# Editing a nanobody against prefoldin subunit alpha

The target is prefoldin subunit alpha from Candidatus Lokiarchaeota.

Target sequence: MENNQNFEQQLNQFRYLKEQRDVFQGQFEIINASLGNIFTTKRTLESLEGVNENDEILIPIGGLASIKATIKDTKNVLVSVNQDTVIEKTSEEAIEFLNKLIEQHNNQLKFLKERIFALDTNLQGMNQMLQNRMSQQ

Starting nanobody, numbered sequentially along the chain: QLQLVESGGGLVQPGGSLRLSCEASGSIFTRYIMAWYRQAPGKQRELVAWITSDGIAGYADSVKGRFTISRDNAKNTVYLQMNSLRPEDTAIYYCAAEDESRPDDETHWGKGTPVTVSS

Predicted starting complex, target first:
Amino acid sequence: MENNQNFEQQLNQFRYLKEQRDVFQGQFEIINASLGNIFTTKRTLESLEGVNENDEILIPIGGLASIKATIKDTKNVLVSVNQDTVIEKTSEEAIEFLNKLIEQHNNQLKFLKERIFALDTNLQGMNQMLQNRMSQQ
Amino acid sequence: QLQLVESGGGLVQPGGSLRLSCEASGSIFTRYIMAWYRQAPGKQRELVAWITSDGIAGYADSVKGRFTISRDNAKNTVYLQMNSLRPEDTAIYYCAAEDESRPDDETHWGKGTPVTVSS
């Protein structure tokens, strides 16, 4: 009776930790994809340093089409600093902001990787223990 | 000053494989996120793959499942294993480095190594 309750509690804890691990994995994937987007944004901004006013450029619309445009302002860009706020910055200030965002994303990925690793280690140990109990029956 | 030298490019048939290498010198390699970019004729340079100093890798959608980025911190080298190559992968491939901890540092670029995928 008590051994069955203890076993069921351990199994429930295993499921709970697995769910937490999956949440962290989802966050990790989102942040890593965002890091790639930041690199692409930075590359594009660096390439604009040689562009003159009225030079023709292509602006992507989603992933399948682009439109032709000219640049009105070759020295300033609008940067999203959070979900609701867009701020005008010089290209140099925007690159500095993006570099700080890279550092923040990298730190978040390191933290999430460490949390996922700790959970995976614990889950592996719990799974081995649960499997050993079942095979001894 | 960080210097980056790519190698391993060449001519290959569709479906073939190549492994690119990028050797770094002149700075502490483990402070950098390493990346590969490519530029086809008449196109903008595009991000292909990246890898953090802790080995966290990411890929552009166009190469997921076909390309693998890796790094050897003891050899100050980053690699790009390119499998199932397609004519669309034809480009000059550039190694790049981003300092993880210095927000005012510029991206460091190699000179590039050409890859041609043609029958």
């Amino acid at each position: 009776m008590e051994n069955n309750q203890n076993f069921e509690q351990q199994l429930n804890q295993f499921r709970y930790l697995k769910e937490q691990r999956d949440v962290f994995q989802g966050q990790f994937e989102i942040i890593n994809a965002s890091l790639g987007n930041i690199f692409t944004t930075k590359r594009t901004l660096e390439s604009l340093e040689g562009v003159n006013e009225n030079d023709e450029i292509l602006i992507p619309i989603g992933g399948l089409a682009s439109i032709k445009a000219t640049i009105k302002d070759t020295k300033n860009v609008l940067v999203s600093v959070n979900q609701d706020t867009v701020i005008e910055k010089t290209s140099e200030e925007a690159i500095e902001f993006l570099n700080k965002l890279i550092e923040q994303h990298n730190n978040q990925l390191k933290f999430l990787k460490e949390r996922i690793f700790a959970l995976d280690t614990n889950l592996q140990g719990m799974n081995q223990m649960l499997q050993n109990r079942m095979s001894q029956q | 000053q960080l210097q980056l030298v790519e190698s391993g490019g060449g001519l290959v048939q569709p479906g073939g494989s190549l492994r690119l290498s990028c050797e770094a010198s002149g700075s502490i390699f483990t402070r950098y996120i390493m990346a590969w970019y490519r530029q086809a004729p008449g196109k903008q340079r595009e991000l292909v793959a990246w890898i953090t100093s802790d080995g966290i890798a990411g890929y552009a959608d166009s190469v997921k499942g076909r390309f693998t980025i890796s790094r050897d911190n003891a050899k100050n080298t980053v690699y790009l294993q390119m499998n199932s190559l397609r004519p669309e992968d034809t480009a000059i491939y550039y190694c790049a480095a981003e300092d993880e901890s210095r927000p005012d540092d510029e991206t460091h670029w190699g000179k590039g190594t050409p890859v041609t995928v043609s029958s």

Every structure and binding outcome here is predicted by computation rather than measured.

1. This round puts leucine in place of the binder's Gly55, a CDR2 residue with no steady target contact, and aspartate in place of Glu100, a CDR3 residue that hydrogen-bonds to target Asn106. Grafting both onto the starting design improves its predicted grip. Leu55 makes no steady contact either, while Asp100 rests against target Ile102 and Glu103. The shorter acid may fit better, though this round cannot separate the edits. Both carry forward into the baseline, the best design so far.

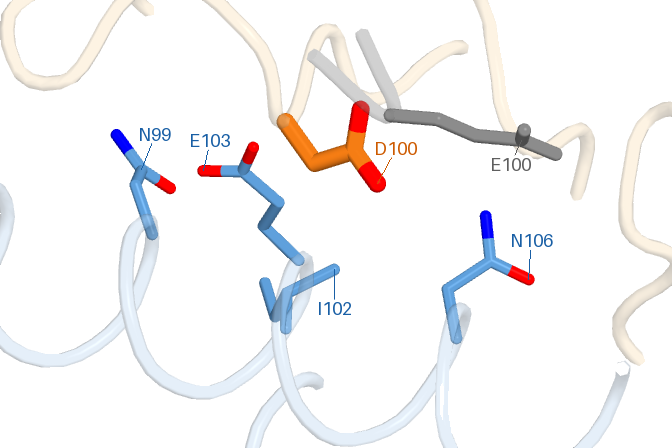
Aspartate (orange) in place of Glu100 (gray), with target Asn99, Ile102, Glu103 and Asn106 in blue. Each close-up shows one of several predicted models, with close polar atoms joined by dashes; only those that persist from model to model count as bonds in the text.

2. Glycine goes in place of the binder's Asp100, which touches target Ile102 and Glu103, and serine in place of CDR3's Thr107, which hydrogen-bonds to target Glu46. This variant is predicted to be a far weaker binder than the baseline. No reliable pose emerges; trimming both side chains may leave the loop too flexible. Neither edit stays.

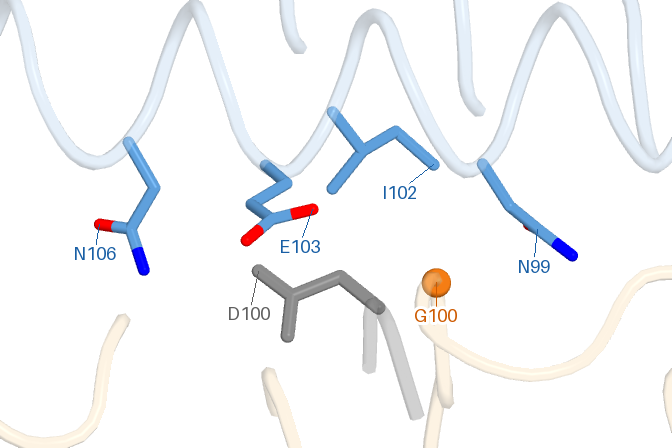
Glycine in place of Asp100, overlaid on the earlier pose with target Asn99, Ile102, Glu103 and Asn106.

3. The binder receives arginine in place of Trp50 in CDR2 and leucine in place of Glu98 in CDR3. Trp50 hydrogen-bonds to target Asn32 and covers Gly36 and Phe39; Glu98 touches that same phenylalanine and forms a salt bridge with target Lys42. Relative to the baseline, the pair greatly weakens the modelled association and is dropped. The binder cannot be placed confidently, perhaps because it loses an aromatic surface, a charge pair, or both.

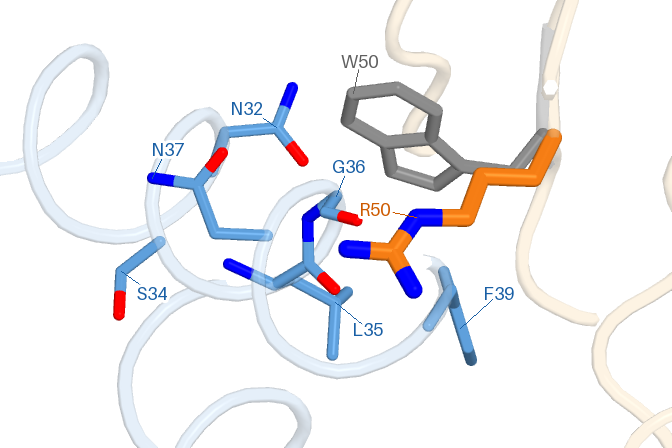
Arginine in place of Trp50, overlaid on the earlier pose with target Asn32, Gly36 and Phe39.

4. Tyrosine goes in place of CDR3's Glu106, which lies near the like charge of target Glu49. All told, the variant is predicted to bind far more weakly, and Glu106 stays. There is no dependable pose. Removing a repulsion might have helped, so the contacts do not explain this result.

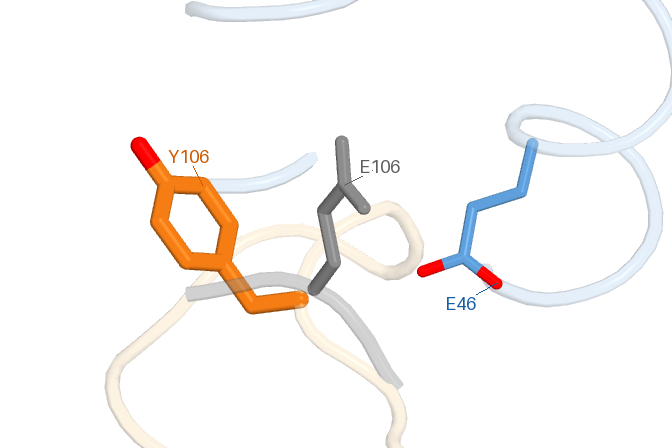
Tyrosine in place of Glu106, overlaid on the earlier pose with target Glu46.

5. Glutamate returns in place of the binder's Asp100, which lies against target Ile102 and Glu103. Incorporating it is expected to reduce affinity, so aspartate stays. Glu100 recovers its hydrogen bond to target Asn106 but gives up aspartate's packing. With Leu55 unchanged, this comparison isolates position 100 and suggests that the shorter acid sits better against the helix.

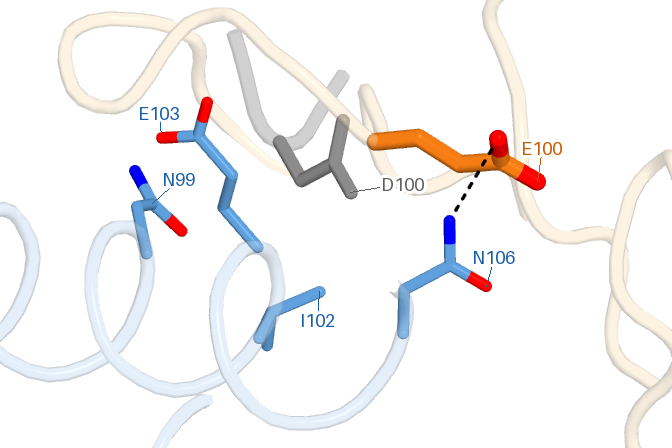
Glutamate in place of Asp100, with target Asn99, Ile102, Glu103 and Asn106.

6. This round tries tyrosine in place of CDR2's Ile56 and asparagine in place of CDR3's Pro103. Ile56 nestles among target Phe28, Leu109 and Lys113; Pro103 touches target Glu96 and has a backbone hydrogen bond with target Asn99. Grafting the pair onto the baseline sharply loosens its computed grip, and both are discarded. No clear pose remains. Crowding at position 56 or losing proline's rigidity could be responsible.

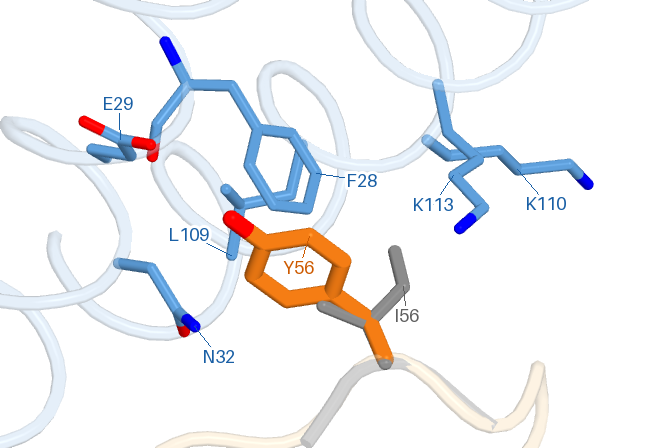
Tyrosine in place of Ile56, overlaid on the earlier pose with target Phe28, Leu109 and Lys113.

7. CDR2 takes threonine in place of Ile56, at that same patch, and isoleucine in place of Gly58, which grazes target Asn32. The variant is modelled as a much weaker binder and is set aside. Its placement is uncertain. Threonine offers less nonpolar surface, and isoleucine may not fit where glycine sits, but neither effect is isolated here.

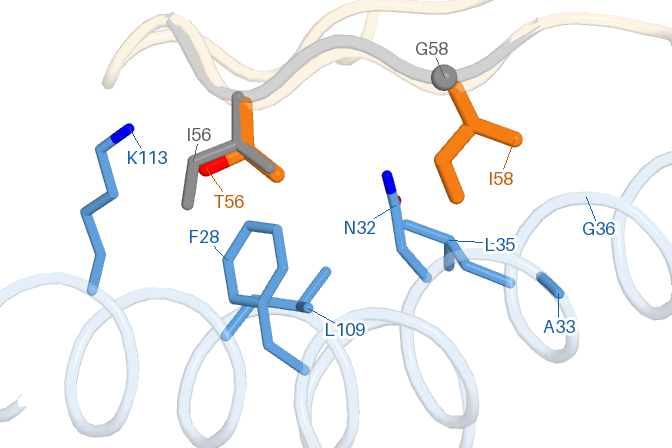
Threonine in place of Ile56 and isoleucine in place of Gly58, overlaid on the earlier pose with target Phe28, Asn32, Leu109 and Lys113.

8. Arginine goes in place of the binder's Pro103, which contacts target Glu96 and Asn99. Relative to the baseline, this strengthens the predicted association. Arg103 has no steady target contact, but its neighbour Arg102 gains a salt bridge with target Glu96 and packing against target Asn99. Binder Ile33 also reaches target Asn106. Meanwhile, binder Asp100 leaves target Ile102, and binder Thr107 loses its backbone hydrogen bond with target Glu46. Removing proline plausibly lets the loop settle more favorably. Arg103 joins the baseline.

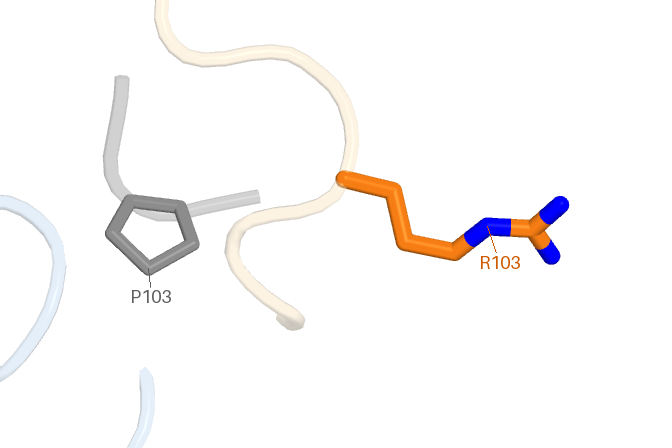
Arginine in place of Pro103, with the earlier binder overlaid on the new pose.

9. Tryptophan goes in place of the binder's Glu98, which touches target Phe39 and pairs with target Lys42. All told, the variant binds far more weakly in the prediction and is dropped. No trustworthy pose appears. The bulky, neutral ring cannot form the salt bridge, a likely cause.

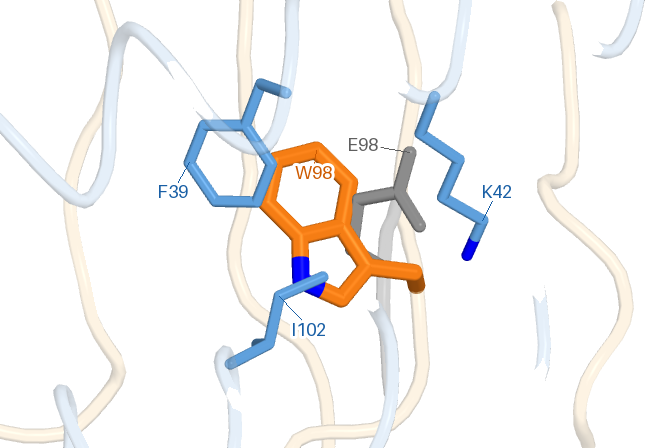
Tryptophan in place of Glu98, overlaid on the earlier pose with target Phe39, Lys42 and Ile102.

10. The binder receives leucine in place of Ile56, which still meets target Phe28, Leu109 and Lys113. Incorporating it is expected to reduce affinity greatly, so isoleucine stays. The pose is unresolved. Since the two residues match in size and are both hydrophobic, isoleucine's branching near the backbone probably matters.

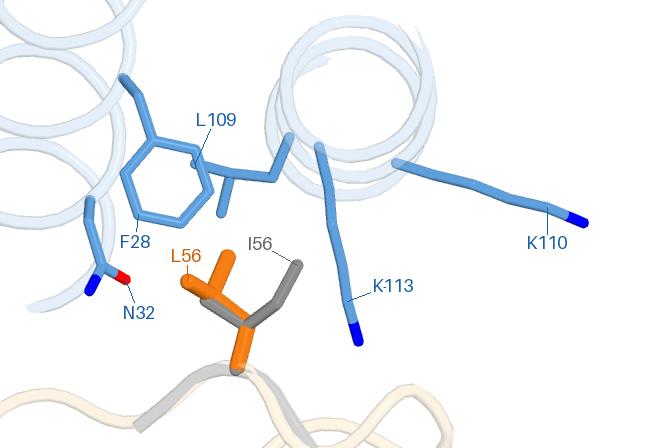
Leucine in place of Ile56, overlaid on the earlier pose with target Phe28, Leu109 and Lys113.

11. CDR3 takes lysine in place of Asp100, now only brushing target Glu103 and Asn106, and glutamine in place of Arg102, which pairs with target Glu96 and lies along target Asn99, Lys100 and Glu103. Grafting both onto the baseline greatly loosens its predicted grip, and neither is kept. Without a reliable pose, the charge reversal and the removal of a salt bridge both remain possible causes.

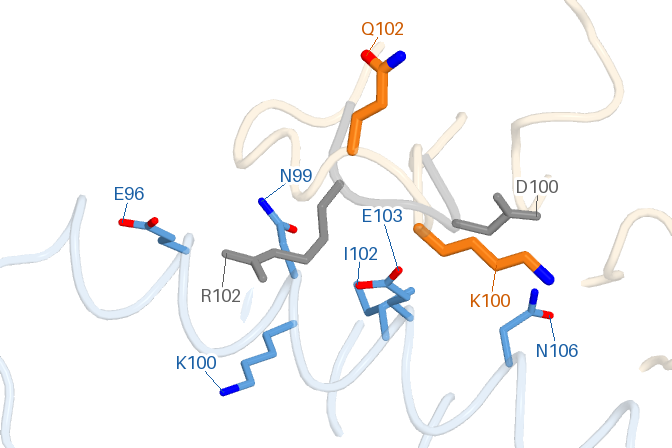
Lysine in place of Asp100 and glutamine in place of Arg102, overlaid on the earlier pose with target Glu96, Asn99, Lys100 and Glu103.

12. Threonine alone goes in place of the binder's Ile56, beside target Phe28, Leu109 and Lys113. The variant is computed to be a far weaker binder and is rejected. It finds no convincing pose, even with binder Gly58 intact. A smaller, polar side chain probably covers this patch poorly despite branching like isoleucine.

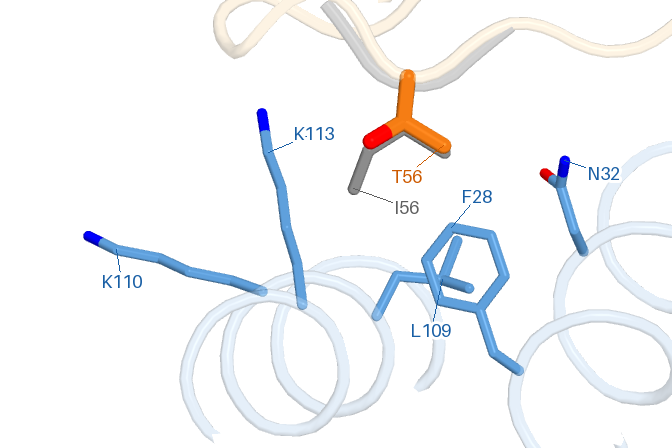
Threonine in place of Ile56, overlaid on the earlier pose with target Phe28, Leu109 and Lys113.

13. Alanine goes in place of CDR3's Ser101, which just skims target Glu103. Relative to the baseline, this greatly weakens the modelled association, so serine stays. No dependable pose results. Such a faint contact does not explain the loss, although the hydroxyl might support the loop's shape.

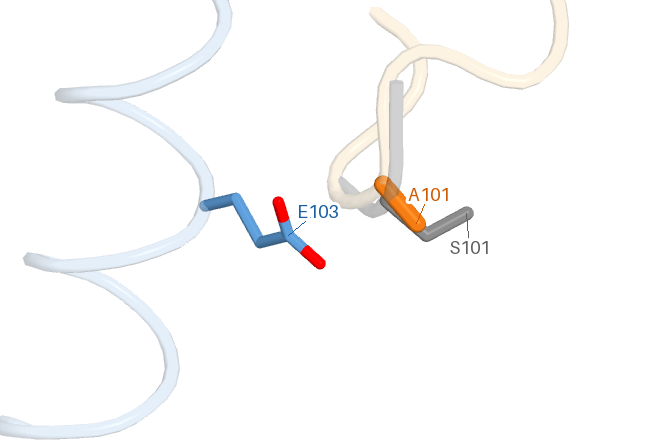
Alanine in place of Ser101, overlaid on the earlier pose with target Glu103.

14. Serine goes in place of CDR3's Asp99, which lightly touches target Ile102. All told, the variant is predicted to bind more strongly. Ser99 only grazes target Lys42 and Asn99, but target Arg43 gains a salt bridge with binder Glu98 and hydrogen bonds with binder Tyr37 and Thr107. Arg43 also parts from the like-charged binder Arg45, while Glu98 loses packing against Lys42 but keeps that salt bridge. The benefit therefore seems indirect, through better partners for Arg43. Ser99 joins the baseline.

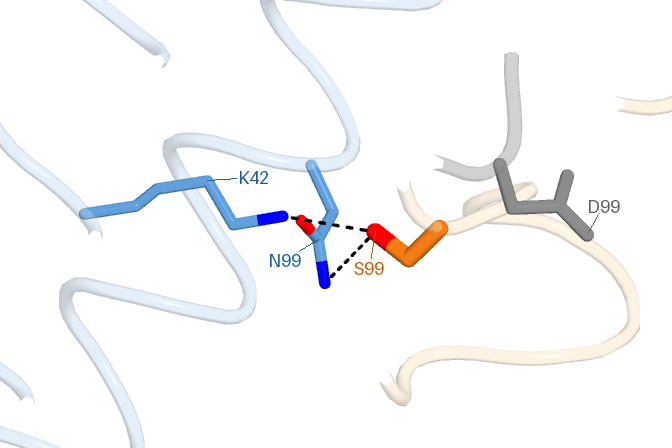
Serine in place of Asp99, with target Lys42 and Asn99.

15. Phenylalanine goes in place of the binder's Glu98, which touches target Phe39 and now bridges target Lys42 and Arg43. Incorporating it is expected to cut affinity sharply, so glutamate stays. The binder adopts a different pose, with Phe98 against target Gln27, Ile30 and Ile31. Losing both salt bridges probably removes an anchor at the original site.

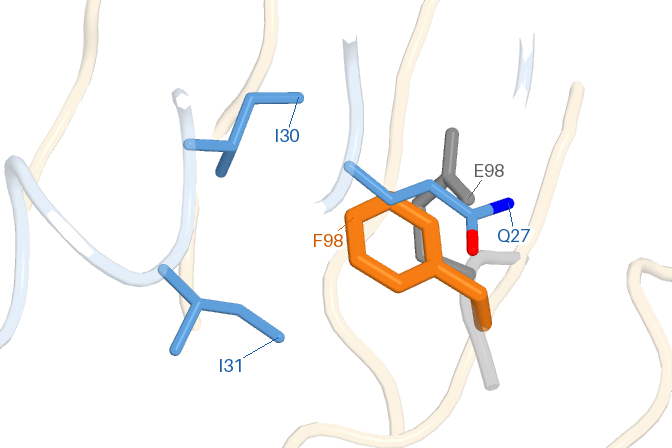
Phenylalanine in place of Glu98, with the earlier binder overlaid on the new pose beside target Gln27, Ile30 and Ile31.

16. Tyrosine alone goes in place of the binder's Ile56, against target Phe28, Leu109 and Lys113. Grafting it onto the baseline greatly loosens the predicted grip, and it is discarded. No firm pose emerges; the large ring is probably a poor match for the space isoleucine fills.

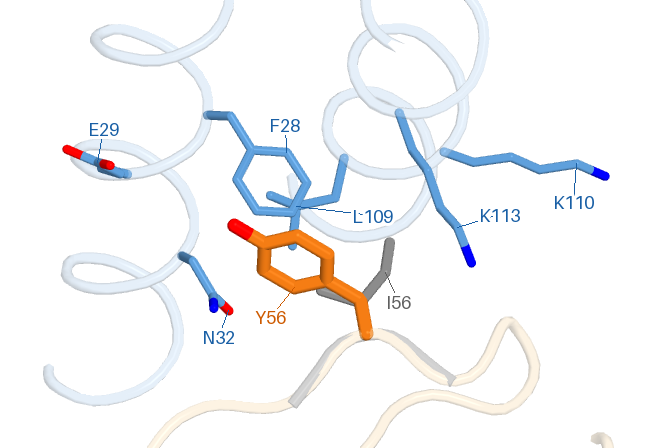
Tyrosine in place of Ile56, overlaid on the earlier pose with target Phe28, Leu109 and Lys113.

The best design overall carries leucine in place of Gly55, serine in place of Asp99, aspartate in place of Glu100 and arginine in place of Pro103. It is predicted to bind far better than the start, with moderate confidence in its modelled interface.

Its sequence: QLQLVESGGGLVQPGGSLRLSCEASGSIFTRYIMAWYRQAPGKQRELVAWITSDLIAGYADSVKGRFTISRDNAKNTVYLQMNSLRPEDTAIYYCAAESDSRRDDETHWGKGTPVTVSS

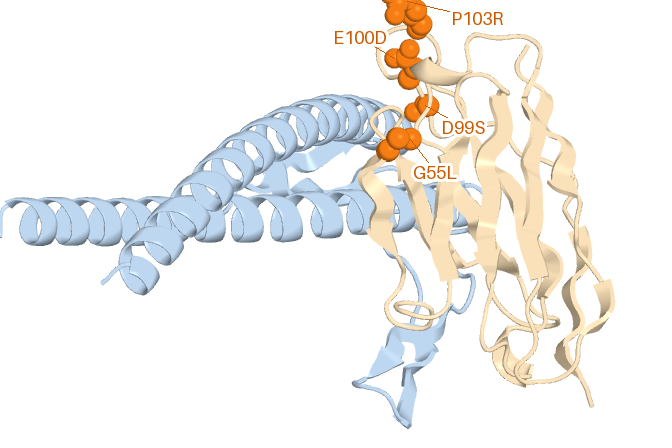
The whole final complex, with the target pale blue, the binder pale orange and side chains that differ from the start as orange spheres.

Against this helical surface, the predictions favor isoleucine at binder position 56, fitted against target Phe28, Leu109 and Lys113, and glutamate at 98, paired with target Lys42 and Arg43. Binder Tyr37, Thr107 and Trp109 surround Arg43 with hydroxyls and aromatic surface. Binder Ile33, Leu47 and Trp50 give target Phe39 hydrophobic cover, although none is tested alone.

In the binder's CDR3, the predictions favor serine at 99 and 101, the shorter acid at 100 and arginine over proline at 103, possibly for their effects on loop shape. Leu55 has no demonstrated benefit of its own. The edits to avoid, by these predictions, are aromatics at 98, leucine, threonine or tyrosine at 56, alanine at 101 and tyrosine at 106.